Client: The target is a bacterial acylphosphatase: MENNQITVHGRVQGVGFRAATKQIAEQIGVSGWVKNQPDGTVLIEAEGEHGKLQEFIKKIDEGPTPFSKVEALDVKNKSEMNNYKKFKVVQ

My starting binder is this nanobody, numbered sequentially along its chain: EVQLVESGGGLVQPGRSLTLSCAASGFDFRKAVMGWYRQAPGKQRELVAAIRKTLTYYADSVKGRFTISRDNAKNSIYLQMNSLRPEDTALYYCAAFDRSRSNEDYWGQGTQVTVSS

Consultant: All structures and binding outcomes here are computed predictions, not laboratory measurements.

Client: What's the likely effect of swapping the binder's aspartate 105 to asparagine?

Consultant: Likely a gain in binding, so this mutant becomes the parent. In CDR3, Asp105 forms a salt bridge with the target's Arg11. Asn105 hydrogen-bonds to that arginine and also rests against the target's Phe67. A neutral amide may sit more comfortably beside that ring than a charge does.

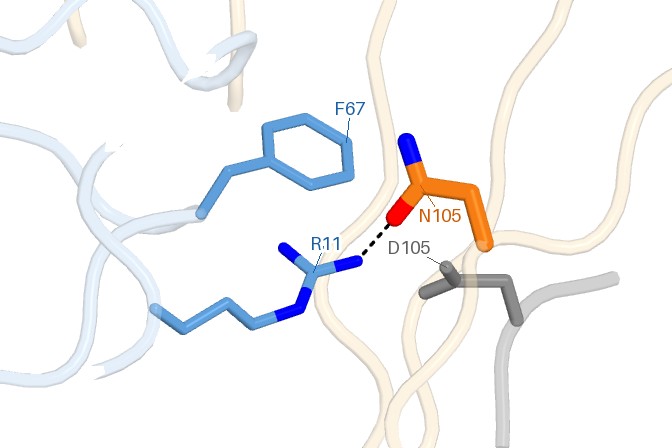
Aspartate 105 to asparagine, with the old side chain gray, the new one orange, and target residues Arg11 and Phe67 blue. The close-ups each come from a single predicted structure, whose polar contacts are dashed; the discussion ignores those that don't recur across predictions.

Client: In what direction, if any, would alanine 50 to aspartate move binding?

Consultant: Sharply downward, by prediction. Ala50, in CDR2, nestles against the target's loop residues Pro66 and Phe67, and the mutant has no reliable bound pose. Burying a charge against those nonpolar rings is probably costly.

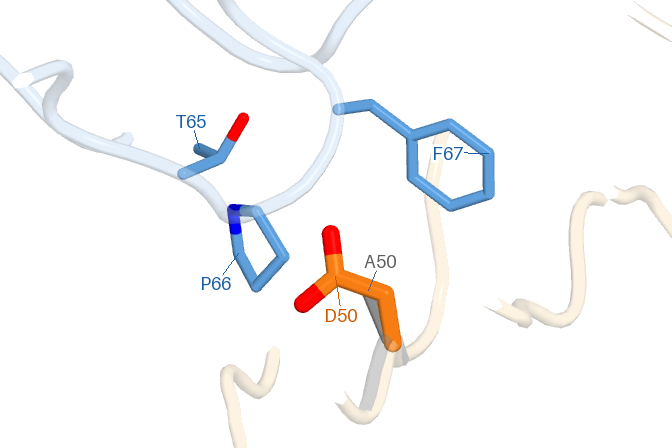
Alanine 50 to aspartate, overlaid on the parent's pose, with target residues Thr65, Pro66 and Phe67.

Client: What happens to affinity with glycine 35 to alanine?

Consultant: Predicted affinity falls steeply. Gly35, in CDR1, only grazes the target's Phe67, and with alanine the binder cannot be placed with confidence. Perhaps even a methyl group takes up room the ring needs.

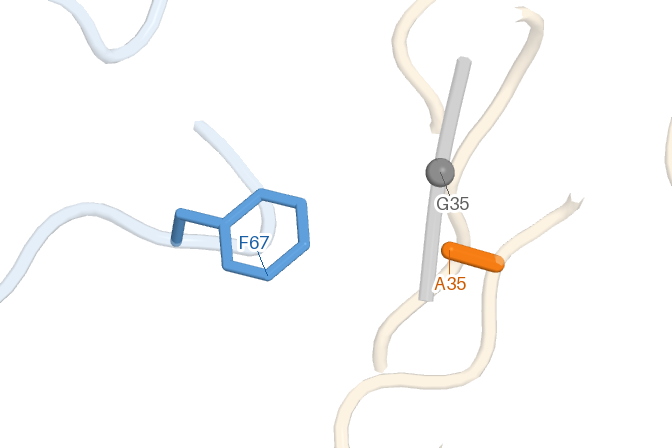
Glycine 35 to alanine, with the target's Phe67.

Client: Is alanine 50 to leucine an improvement over the parent?

Consultant: No, it's predicted to be a big step backward. Where alanine fits against the target's Pro66 and Phe67, leucine yields no dependable complex. Since nonpolar and charged replacements both fare badly, size looks like the shared problem.

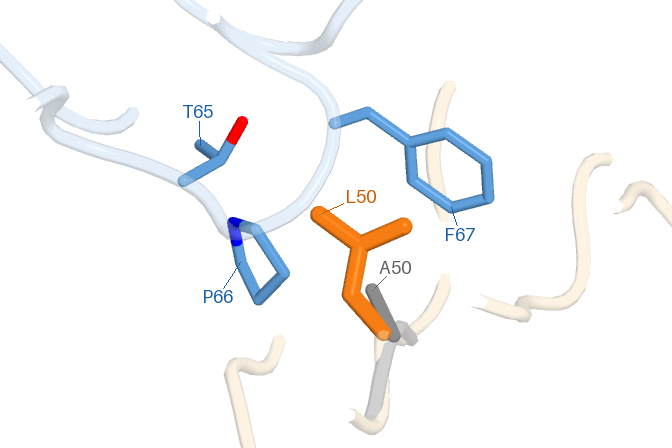
Alanine 50 to leucine, overlaid on the parent's pose, with target residues Thr65, Pro66 and Phe67.

Client: Stronger or weaker: binding with glutamate 104 to arginine?

Consultant: Neither; it's computed to be about equal, so the parent stays. Either side chain at this CDR3 position only brushes the target's Arg11, which may be why reversing the charge matters so little.

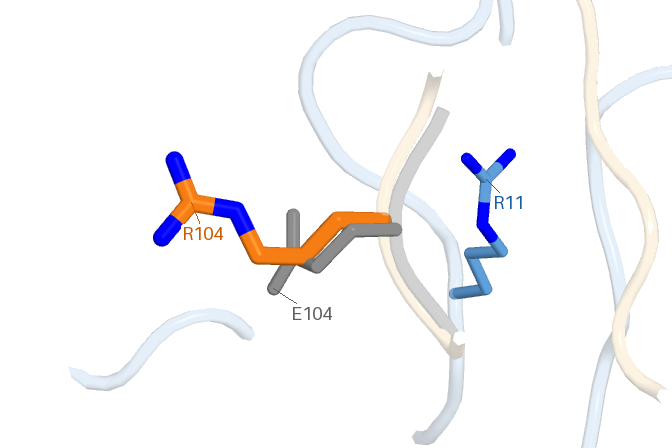
Glutamate 104 to arginine, with the target's Arg11.

Client: Up, down, or flat after asparagine 105 to tryptophan?

Consultant: Flat, in the prediction, and Asn105 stays. Tryptophan gives up the hydrogen bond to the target's Arg11, keeps contact with its Phe67 and reaches its Val15. The added nonpolar contact plausibly offsets the lost bond.

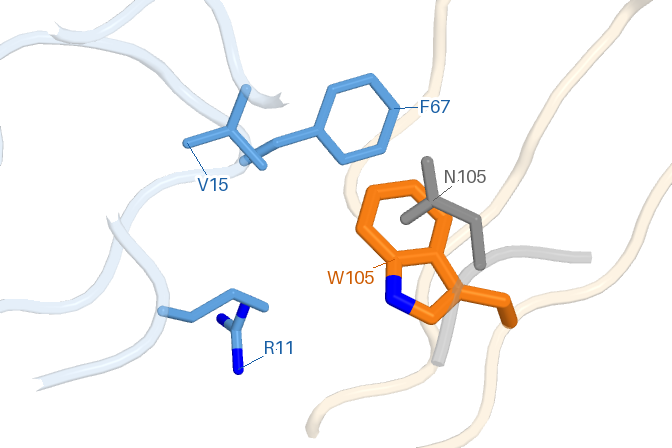
Asparagine 105 to tryptophan, with target residues Arg11, Val15 and Phe67.

Client: What's the likely effect of asparagine 105 to glutamate?

Consultant: Likely a large loss in binding. Asparagine touches the target's Arg11 and Phe67, whereas glutamate gives no trustworthy pose. Both acids trail asparagine, suggesting that negative charge suits this spot poorly despite the nearby arginine.

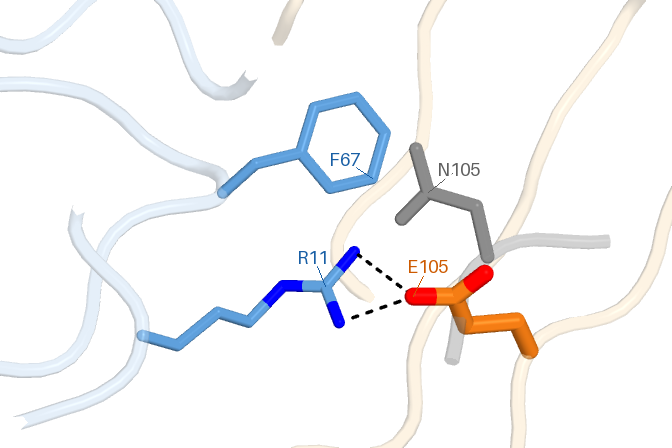
Asparagine 105 to glutamate, with target residues Arg11 and Phe67.

Client: Which way, if any, would asparagine 105 to glutamine move binding?

Consultant: Downward, as modelled. Glutamine still hydrogen-bonds to the target's Arg11 and lies against both it and Phe67, but the backbone hydrogen bond from the binder's Asn103 to Arg11 disappears. The longer side chain may nudge the arginine out of position.

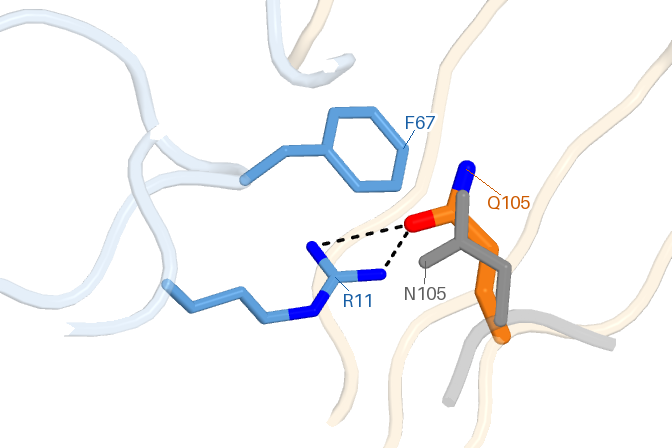
Asparagine 105 to glutamine, with target residues Arg11 and Phe67.

Client: What happens to affinity with alanine 59 to serine?

Consultant: Predicted affinity holds steady, and the swap isn't kept. This CDR2 residue hardly meets the target's Gln23 in either form, so the hydroxyl apparently adds nothing useful.

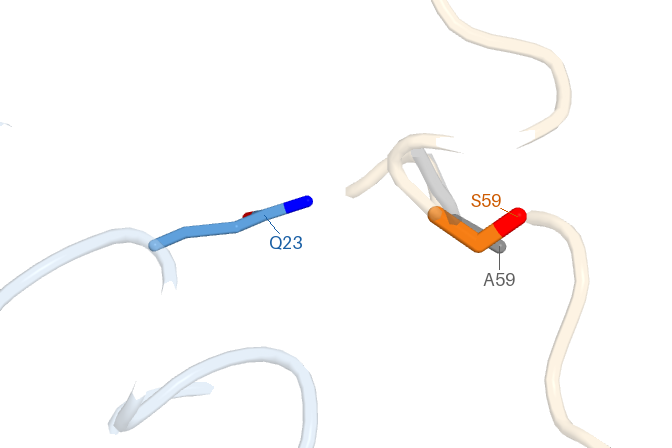
Alanine 59 to serine, with the target's Gln23.

Client: Does alanine 95 to methionine improve on the parent?

Consultant: No, it's a predicted step backward. Both side chains contact the target's Phe67 from CDR3, but contacts shift elsewhere: the binder's Arg52 gains a hydrogen bond to the target's Pro66 backbone, while the binder's Tyr57 leaves the target's Ala20. The extra bulk may seat the binder less well.

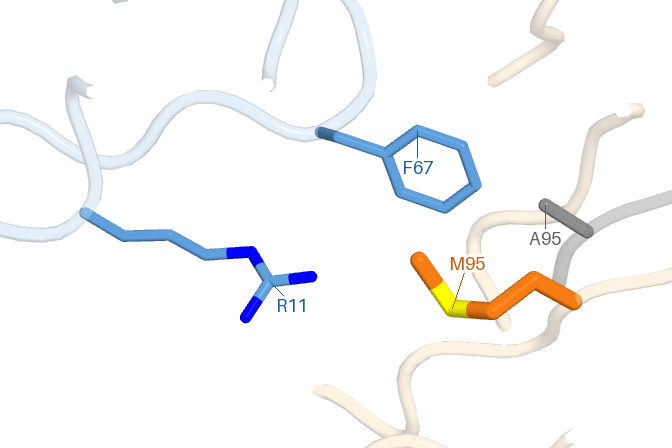
Alanine 95 to methionine, with target residues Arg11 and Phe67.

Client: Stronger or weaker with phenylalanine 97 to methionine?

Consultant: Weaker, by prediction. Both residues lie against the target's Arg11 and Phe67 from CDR3, so the partners alone don't explain it. A rigid aromatic ring may match those flat groups better than a flexible chain.

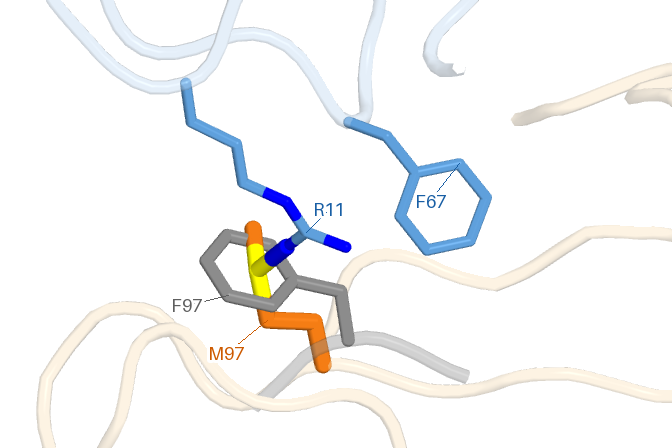
Phenylalanine 97 to methionine, with target residues Arg11 and Phe67.

Client: Up, down, or flat after methionine 34 to isoleucine?

Consultant: Expected binding is flat, leaving the parent unchanged. This CDR1 position makes only glancing contact with the target's Phe67 either way, and in nanobodies it usually points into the core.

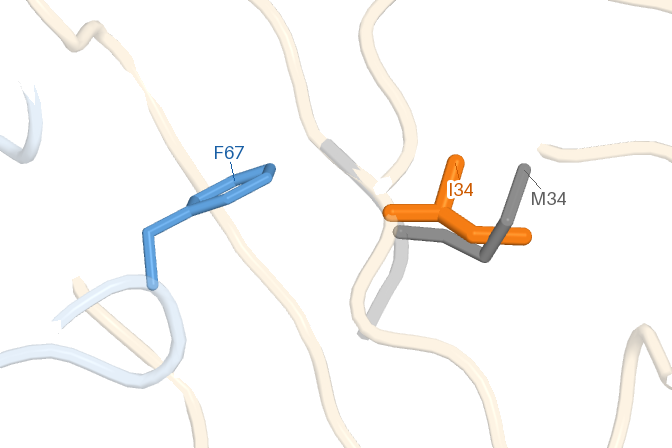
Methionine 34 to isoleucine, with the target's Phe67.

Client: What's the likely effect of asparagine 103 to glutamate?

Consultant: Likely no real change, so Asn103 remains. This CDR3 residue hydrogen-bonds to the target's Arg11 through its backbone, and glutamate does the same, which presumably makes the side chain secondary.

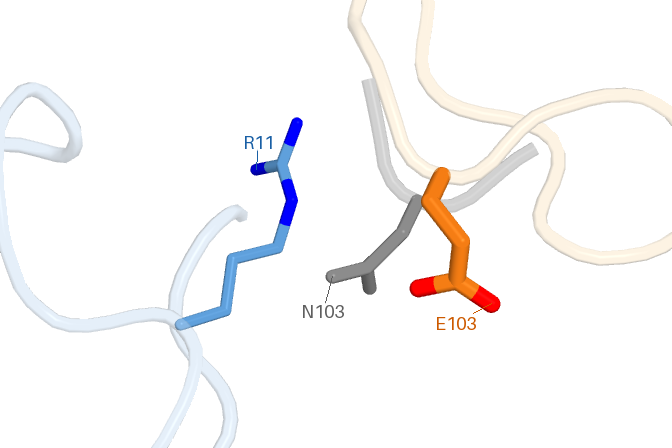
Asparagine 103 to glutamate, with the target's Arg11.

Client: In what direction, if any, would phenylalanine 97 to threonine move binding?

Consultant: Downward, as computed. The smaller threonine still reaches the target's Phe67 but loses contact with its Arg11. Together with the methionine mutant, this suggests the ring's reach and shape both count.

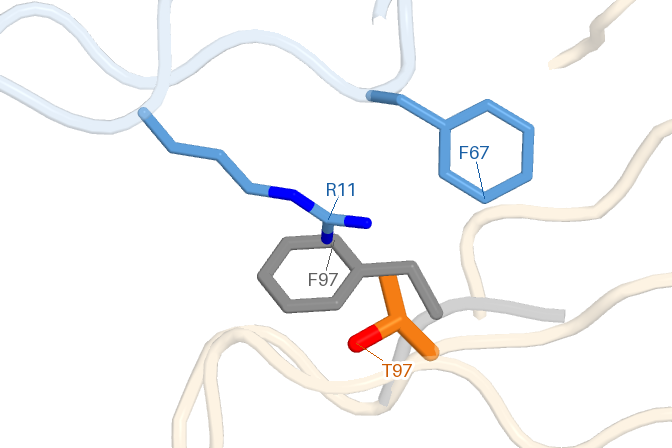
Phenylalanine 97 to threonine, with target residues Arg11 and Phe67.

Client: What happens to affinity with valine 33 to serine?

Consultant: Predicted affinity rises, and this mutant, still carrying Asn105, becomes the parent. In CDR1, Val33 leans on the target's Pro66 and Phe67. Serine stays against Pro66 and adds a hydrogen bond to its backbone. Giving that loop's carbonyl a hydroxyl partner probably outweighs the lost nonpolar surface.

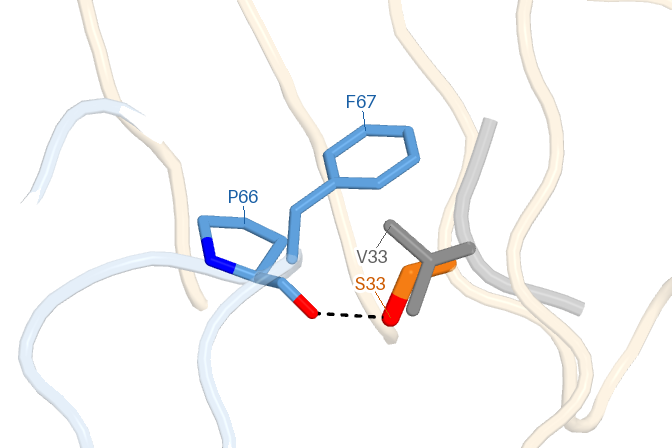
Valine 33 to serine, with target residues Pro66 and Phe67.

Client: Is leucine 55 to phenylalanine an improvement over that parent?

Consultant: Yes, a predicted improvement, and the swap is kept. Leu55, in CDR2, covers the target's Thr65 and Pro66, and phenylalanine extends that coverage to Pro64. Aromatic faces often pair well with proline rings, which may explain the gain.

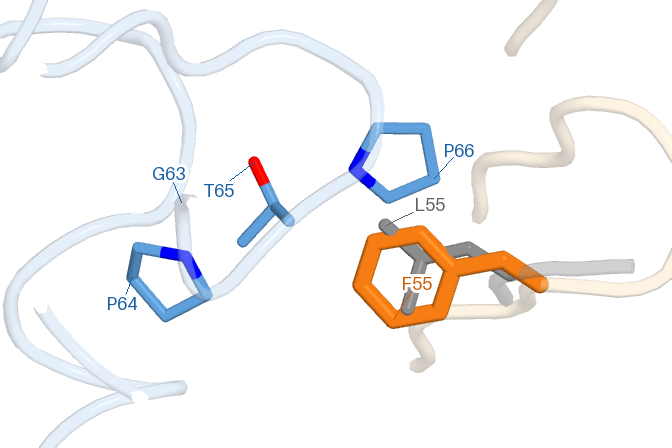
Leucine 55 to phenylalanine, with target residues Gly63, Pro64, Thr65 and Pro66.

Client: Which design comes out best overall?

Consultant: The one combining aspartate 105 to asparagine, valine 33 to serine and leucine 55 to phenylalanine. It is predicted to bind far better than the start, with a confidently modelled interface.

Its sequence is: EVQLVESGGGLVQPGRSLTLSCAASGFDFRKASMGWYRQAPGKQRELVAAIRKTFTYYADSVKGRFTISRDNAKNSIYLQMNSLRPEDTALYYCAAFDRSRSNENYWGQGTQVTVSS

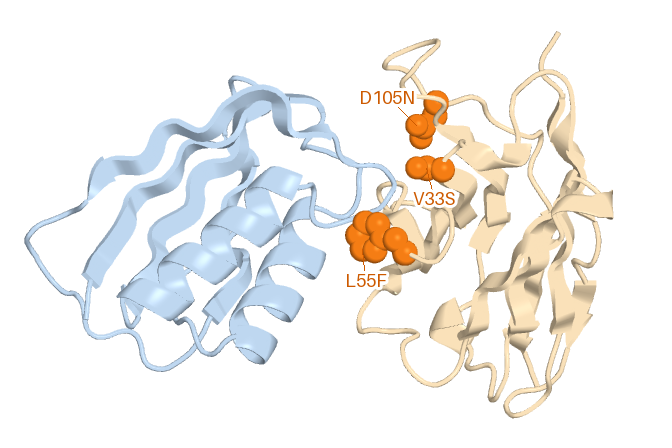
The whole final complex, with the target pale blue, the binder pale orange and the side chains that differ from the start as orange spheres.

Client: What does this target want from a binder?

Consultant: The predictions favor a close fit around the target's loop from Pro64 to Phe67, along with its strand residue Arg11. On the binder, that means an aromatic ring at 55 over the prolines, a small hydrogen-bond donor at 33, and phenylalanine at 97. Position 105 does best with asparagine or tryptophan; glutamine suggests that being neutral isn't enough.

The modelled interface also uses the binder's Tyr37 at the target's Gly14 backbone, and the binder's Tyr57, Tyr58 and Asp60 along the target helix bearing Ala20, Lys22 and Gln23, though no swap tests them. Binder positions 34, 59, 103 and 104 tolerate their swaps without benefit.

Above all, the predictions favor leaving room for the target's Phe67: keep the binder's Gly35, Ala50 and Ala95 small, and avoid acidic side chains at 50 and 105.